# Shaping a minibinder against an archaeal exosome protein

The starting design was a 74-residue helical minibinder that rested its first two helices on an exosome protein from Archaea. Every structure and binding effect described here is a prediction, as none of these binders was made or assayed.

Target sequence: MERSFHHGRGMVFLMLALSACMPRFFHEIRMDAFVQATEDEEKVLRALVSLCGGIEAGGIERMETEGVHSNPIIILRVRVRKEREIRELLERWKGMKFWRESFNDVEDRLDGDLVFHVRVDKSSCLEGEPSLWKSGEAIDIRLKIAAYPASRDRARSTLMEHAAPDR

Starting binder: DKEELSDEMYAVAEEFFEKLMKLSDEELEPFEKYVKVYLKFRKKYDEDDDDVSEEEIKKIIKFLKEAIKVLAKQ

Folding the sequences together gives this model.
Amino acid sequence: MERSFHHGRGMVFLMLALSACMPRFFHEIRMDAFVQATEDEEKVLRALVSLCGGIEAGGIERMETEGVHSNPIIILRVRVRKEREIRELLERWKGMKFWRESFNDVEDRLDGDLVFHVRVDKSSCLEGEPSLWKSGEAIDIRLKIAAYPASRDRARSTLMEHAAPDR
Amino acid sequence: DKEELSDEMYAVAEEFFEKLMKLSDEELEPFEKYVKVYLKFRKKYDEDDDDVSEEEIKKIIKFLKEAIKVLAKQ
């Protein structure tokens, strides 16, 4: 009986090793914010930065595309690929209402490429209380899930286990 | 690609650790060297995966699979 509650030196080493080398559960968080021709780009940038809690210098991609009738559309993109930064961002979102609500319809948000999609109202990000997109312009969050072998069931399990909201 | 290799590496490592967790401390001792090699690789990989090649990941996968085979023969 007492042996079941006592860990030897080898087992302690193994437990420490496990904690130090957890697998990656997510490969990337990508956030896209569209800037319409009539919008203030700096304001959209601030919304994006607010959502992700901070960005290293040079971490924002800026792409220009052509919209309907040759109106330019700018896309501001953030890619978070470092495991620590992904974990920190998810921990930030886990305590927020928009993240909790996104898990009410996981099947609709998880696609065939094992990407979990959440759209957030752009202006709400500036206010510091992101809300799920209902209409108008959004910031598109894409969370790419690691799964081996790749399957929807494994990706869903990983998502629910490691990204689910706080209670 | 590199993401797929990383995912395979994590799965193989998980299998290795799960099997090790079932061992007594005496049985575990010969495998501590394999764990240390993997830990050293993971420290490098976790700090900057851009500095780690697909070939290096493949080598670690092969290394872990050999460790699992050695473990299975005990």

Binder F17, L20, M21, L28, V35 and L39 covered a largely hydrophobic target helix running from G10 to C21. The early turns of binder helix 1 reached target H27, K144 and Y148, while binder R42 hydrogen-bonded to the backbone of target C21 and M22. Each trial mutated the best design so far, called the parent sequence.

## Trial 1: E3F/D49G

Binder E3 lay against target H27 and formed a salt bridge with K144, while binder D49 paired with target R24. E3F/D49G made predicted binding essentially no different, and the parent sequence stayed.

F3 packed against target H27, E28 and K144. G49 had no lasting contact, but binder D50 paired with target R81. These gains may have offset the lost salt bridges.

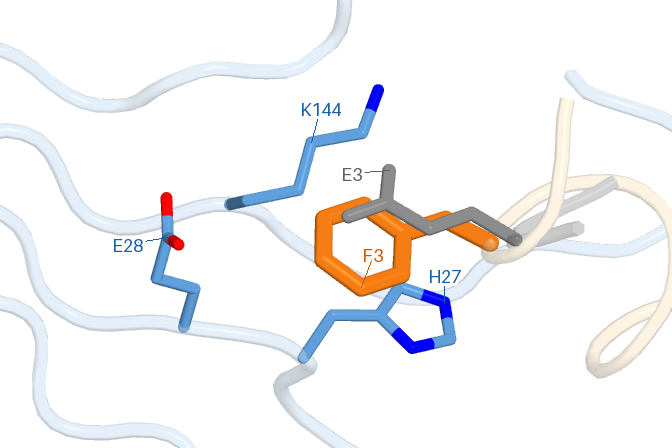
E3F beside target H27, E28 and K144, with the old side chain gray, the new one orange and target residues blue. Dashes in these pictures mark polar contacts in a single prediction; the discussion ignores those that don't recur across predictions.

## Trial 2: D7M/L28Q

Binder D7 hydrogen-bonded to target H27 and touched A146, and binder L28 covered target G10 and L14. The computed verdict on D7M/L28Q was a roughly equivalent binder, so neither mutation was kept.

The binder shifted, bringing M7 to target Y148 and Q28 to target F13. Binder E3 took over hydrogen bonding to H27, which suggests that the rearrangement compensated for the losses.

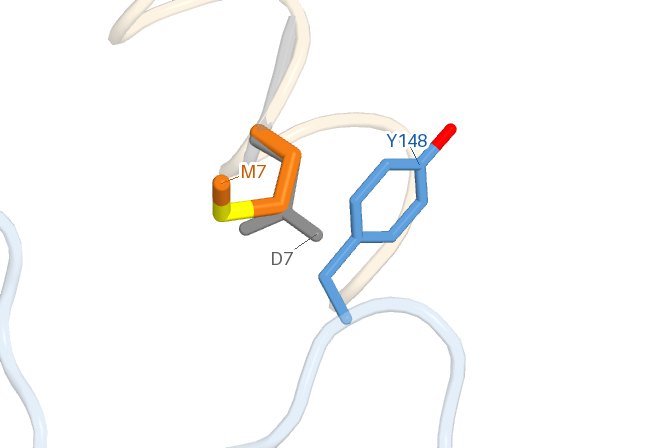
D7M near target Y148, with the old binder laid onto the new pose.

## Trial 3: E8T/D25V

Binder E8 rested on target Y148, and binder D25 touched target G8 and hydrogen-bonded to the M11 backbone. Relative to the parent sequence, E8T/D25V lowered predicted affinity and was dropped.

The variant could not be placed reliably. Valine cannot make aspartate's side-chain hydrogen bond, and both new residues favor helices poorly, but the cause remained uncertain.

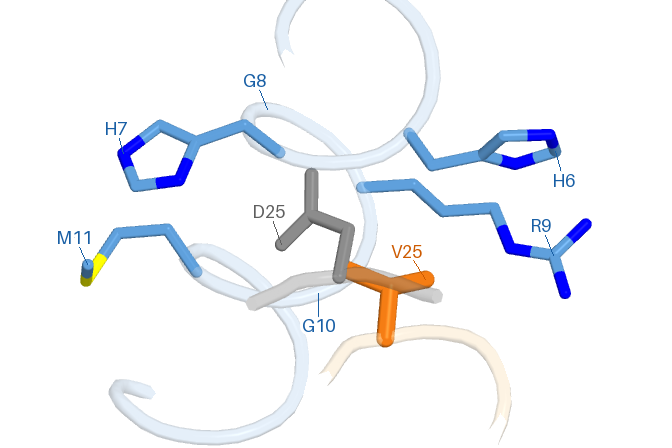
D25V with target residues H6 through M11.

## Trial 4: E3F/F17I

Binder E3 contacted target H27 and K144, and binder F17 sat on target L14, A17 and L18. E3F/F17I was predicted to be about on par with the parent sequence, which remained in place.

F3 again added contact with target E28, while I17 kept target L14 and L18 but left A17. Either both changes were tolerated or their effects canceled.

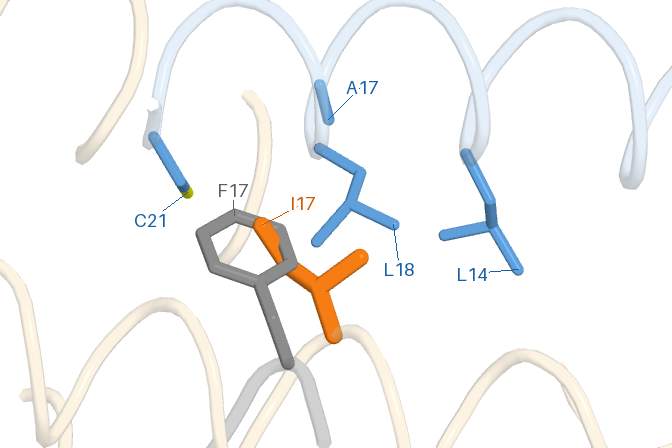
F17I with target L14, A17, L18 and C21.

## Trial 5: E3Y/M21F

Binder E3 met target H27 and K144, while binder M21 lay among target M11, L14 and L18. The computed call on E3Y/M21F was strongly favorable, and it became the parent sequence.

Y3 packed against target H27 and K144. F21 kept methionine's partners and added target M15, and binder D49 and D50 formed salt bridges with target R81. The broad, rigid ring of F21 plausibly covered the hydrophobic patch better, although this trial could not separate its contribution from that of Y3.

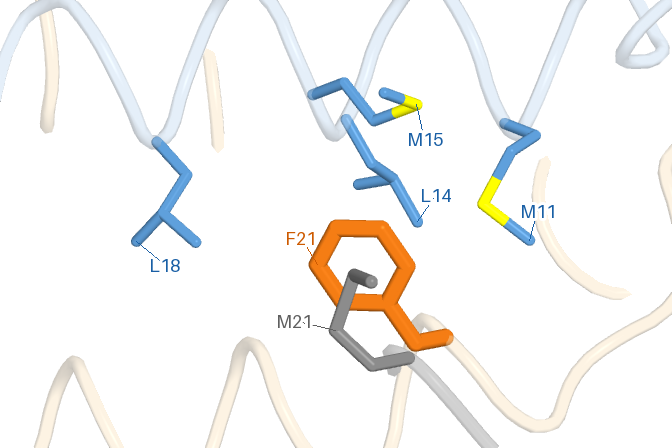
M21F with target M11, L14, M15 and L18.

## Trial 6: Y38F

Binder Y38 leaned on target C21. In a word, the prediction for Y38F was worse, and tyrosine stayed.

F38 moved to target A20 as the pose shifted. Binder F17 lost target L14 and L18, and binder Y10 lost target P23. Only a hydroxyl had been removed, so that group may have helped orient the binder, though no hydrogen bond to the target explained it.

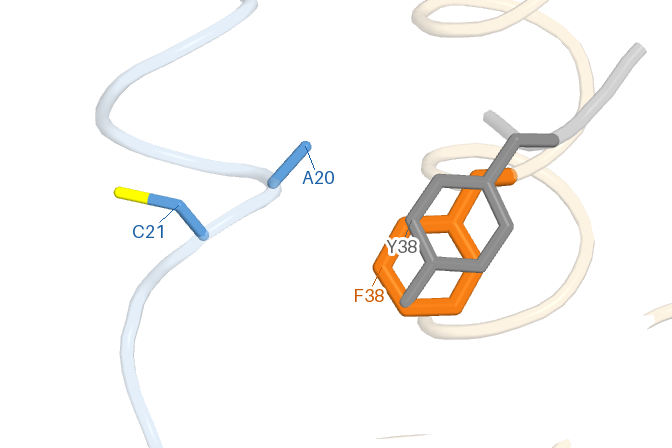
Y38F beside target A20 and C21.

## Trial 7: F17V

In the parent sequence, binder F17 spanned target L14, A17, L18 and C21. F17V made predicted binding much weaker and was discarded.

V17 retained all but target L14, while binder F21 lost target M11 and M15. Valine was probably too small to support the surrounding packing.

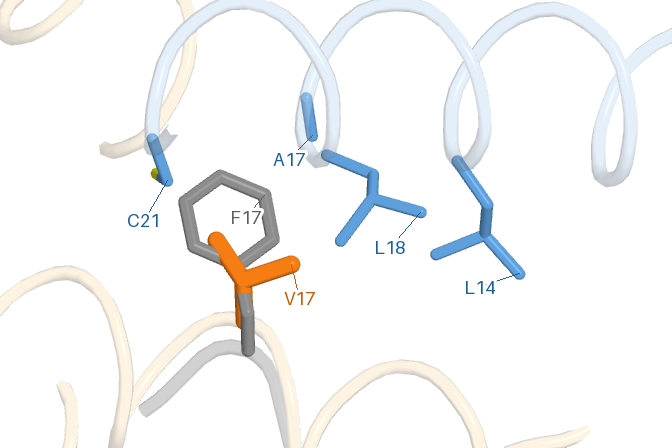
F17V with target L14, A17, L18 and C21.

## Trial 8: F17I/Y38F/E54K

Binder F17 and Y38 both touched target C21, with F17 also covering L14, A17 and L18. Binder E54, in helix 3, had no persistent target contact. The computed verdict was a severely impaired binder, and the parent sequence stood.

I17 lost target L14, F38 stayed on C21, and K54 remained off the interface. Binder R42 traded its backbone hydrogen bond with target C21 for one with A20. Y38F, already unfavorable alone, probably contributed, but the other mutations could not be excluded.

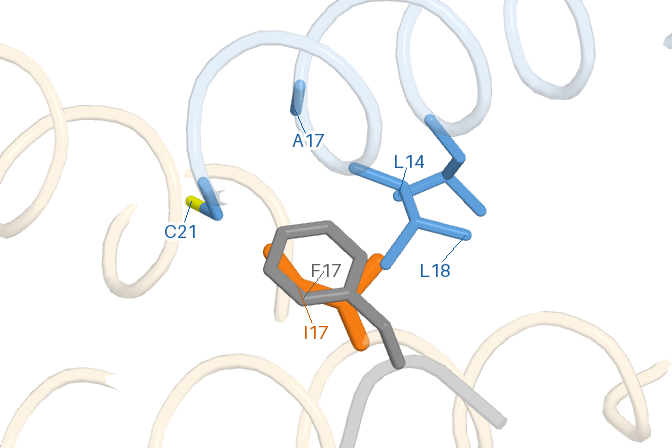
F17I with target L14, A17, L18 and C21.

## Trial 9: Y3R/L28Y/Y38E

Binder Y3 contacted target H27 and K144, binder L28 covered target G10 and L14, and binder Y38 touched target C21. Against the parent sequence, these mutations sharply lowered predicted affinity, and none was retained.

No dependable binding arrangement emerged. Possible causes included arginine's positive charge near target K144, a bulky ring at binder position 28, and a carboxylate facing a nonpolar surface.

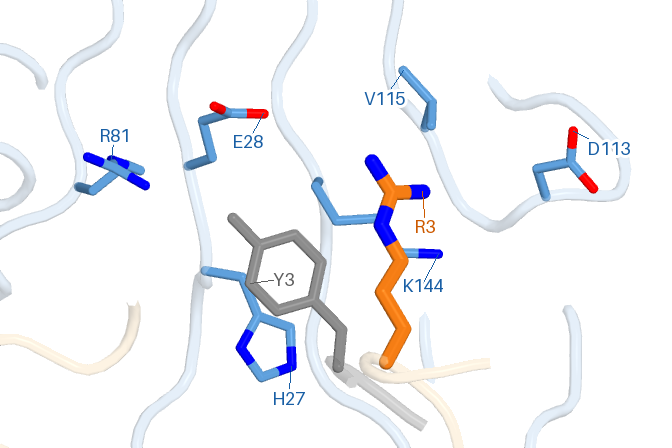
Y3R laid onto the earlier design's pose, with target H27, E28, R81, D113, V115 and K144.

## Trial 10: E14L/K19A/K36E

Binder E14 and K19 had no consistent target partners, while binder K36 rested on target F13. E14L/K19A/K36E was predicted to be a better binder and became the parent sequence.

Binder L14 now packed against target P23, A19 stayed clear of the target, and E36 only grazed target F13. Binder Y3 also reached target E28. Leucine against proline's nonpolar ring offered a plausible explanation, but no mutation was tested alone.

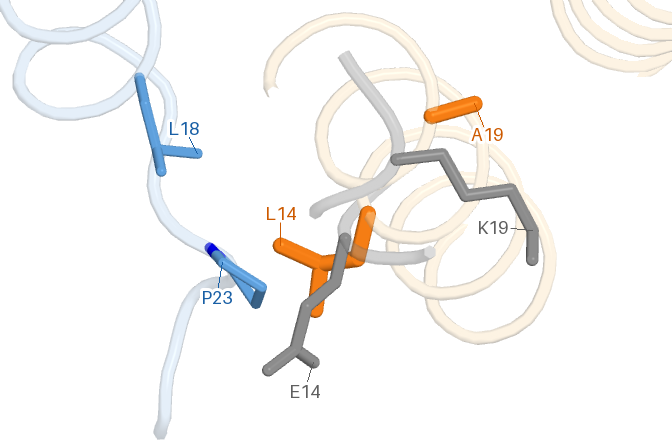
E14L and K19A, with target L18 and P23.

## Trial 11: F17I/K22A

Binder F17 still covered target L14, A17, L18 and C21, and binder K22 made no regular target contact. The computed call on F17I/K22A was favorable, and both were carried forward.

I17 held target A17, L18 and C21, A22 stayed off the interface, and binder E36 settled onto target F13. The contacts did not explain the gain. F17I had now appeared in neutral, unfavorable and favorable variants, so its value may depend on the accompanying mutations.

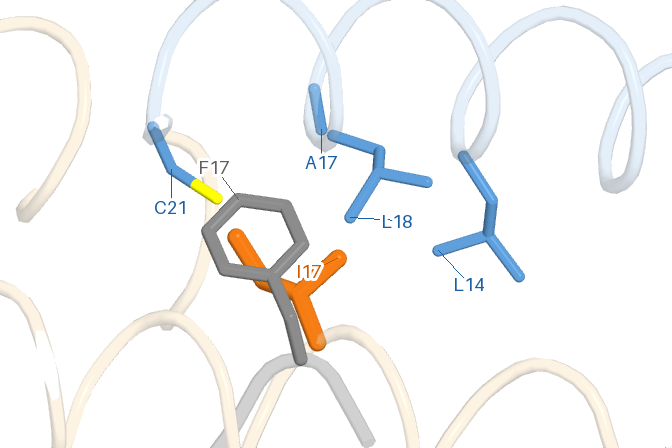
F17I with target L14, A17, L18 and C21.

## Trial 12: Y3P/E32F

Binder Y3 packed against target H27, E28 and K144. Binder E32 touched target F13 and formed a salt bridge with R9. The prediction for Y3P/E32F, in short, was much worse, so both were rejected.

P3 kept only target H27, and F32 contacted target G10 and F13 without the salt bridge. Binder D49 also lost target R81. The added nonpolar contact apparently could not repay the lost aromatic packing and charge pairing.

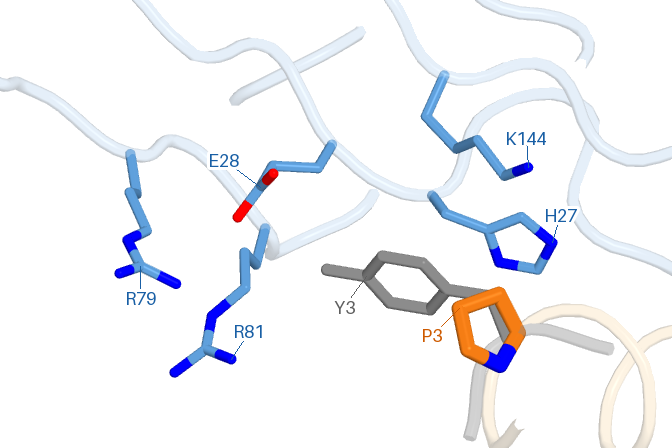
Y3P with target H27, E28, R79, R81 and K144.

## Trial 13: L14V/L28E/R42I

Binder L14 touched target P23, binder L28 covered target G10 and L14, and binder R42 hydrogen-bonded to the backbone of target C21 and M22. Together, the mutations made predicted binding far weaker and were set aside.

The binder moved, with V14 meeting target C21, E28 keeping only target L14, and I42 just brushing target A20. Binder Y10 left target P23 and R24. Losing arginine's hydrogen bonds and placing a charge on the hydrophobic helix could each have hurt.

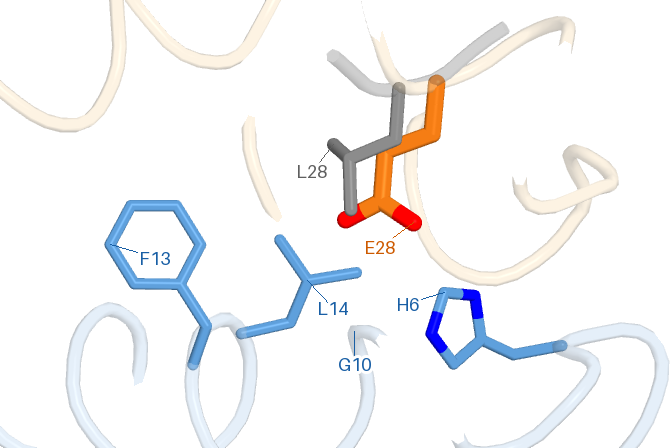
L28E with target H6, G10, F13 and L14.

## Trial 14: Y3H/L14V/L39V

Binder Y3 contacted target H27, E28 and K144, while binder L14 and L39 touched target P23 and A17, respectively. The computed verdict was a greatly impaired binder, leaving the parent sequence unchanged.

H3 retained only target H27. V14 still touched target P23 and V39 added target C21, but binder I17 lost target A17 and C21. Shrinking several side chains together probably loosened the fit.

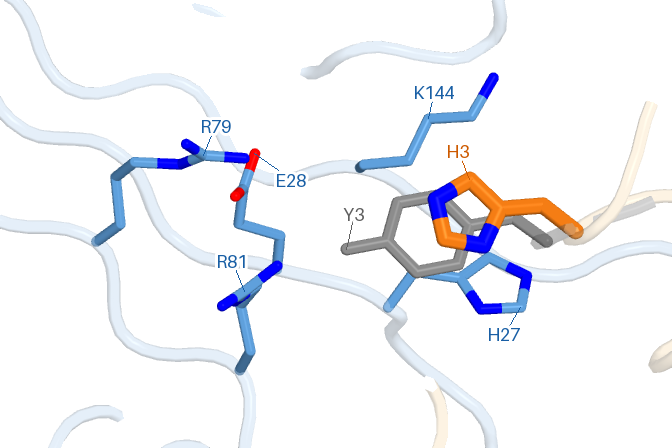
Y3H with target H27, E28, R79, R81 and K144.

## Trial 15: Y3Q/E8D/L14Q

Binder Y3 lay on target H27, E28 and K144, binder E8 on target Y148, and binder L14 on target P23. Compared with the parent sequence, Y3Q/E8D/L14Q greatly lowered predicted affinity and was not kept.

Q3 hydrogen-bonded to target H27, but D8 and Q14 had no sustained contacts. Binder D7 lost its hydrogen bonds to target H27 and the A147 backbone. Shorter or more polar side chains seemed to weaken the hold of helix 1.

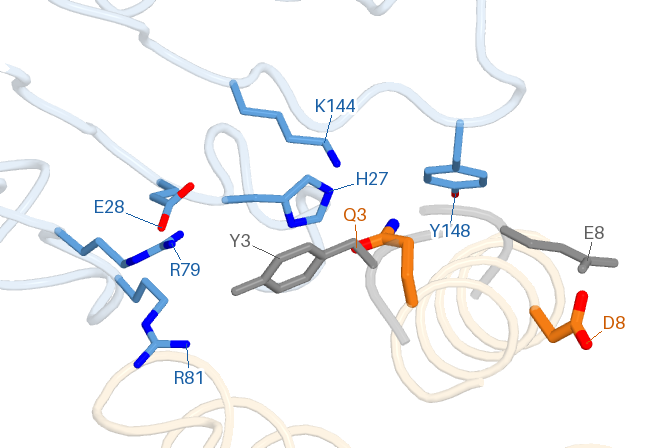
Y3Q and E8D with target H27, E28, R79, R81, K144 and Y148.

## Trial 16: S6A

Binder S6, in helix 1, made only glancing contact with target H27. S6A was predicted to be a better binder than the parent sequence and was adopted.

A6 remained just as marginal to the interface. Elsewhere, binder L39 gained target A20, and binder R42 lost its packing against target C21. These small changes gave no clear explanation, but alanine favors helices more than serine and may have steadied helix 1.

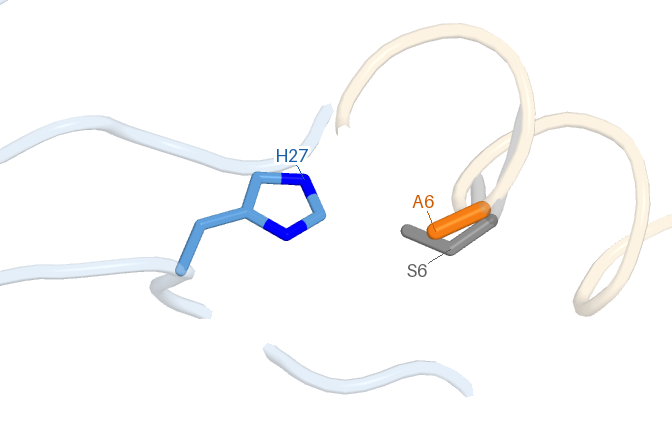
S6A beside target H27.

## The resulting design

The best design carried E3Y/S6A/E14L/F17I/K19A/M21F/K22A/K36E. It was predicted to bind far better than the starting design, with a confidently modeled interface.

Final binder: DKYELADEMYAVALEFIEALFALSDEELEPFEKYVEVYLKFRKKYDEDDDDVSEEEIKKIIKFLKEAIKVLAKQ

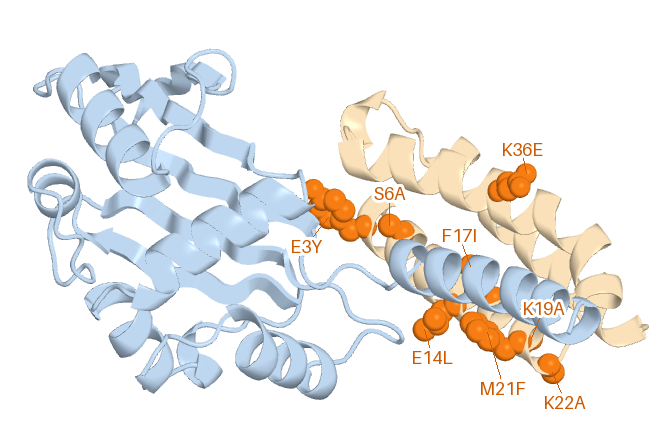
The whole final complex, with the target pale blue, the binder pale orange and side chains that differ from the start as orange spheres.

## What the target wants from a binder

The predictions favored substantial nonpolar side chains along the target helix. Binder F21 covered target M11, L14, M15 and L18, and isoleucine or phenylalanine served at binder position 17. Binder L20, L28, V35, Y38 and L39 completed that surface, while binder Y10 and L14 covered target P23. At binder position 3, the best designs placed tyrosine against target H27, E28 and K144, though its benefit was never isolated.

Polar contacts bordered this packing. Binder D7 hydrogen-bonded to target H27 and the A147 backbone, and binder R42 to the backbone of target C21 and M22. Acidic binder residues 46 and 48–50 paired with target R24, R79 and R81, although D46 also sat near the like-charged target E83. Alanine was favored over serine at binder position 6.

The clearest changes to avoid were F17V and Y38F, each predicted to weaken binding alone. Evidence from combined mutations also argued, less directly, against nonaromatic residues or histidine replacing binder Y3, valine or glutamine at position 14, shortening E8, and removing the polar groups of D25, E32 or R42.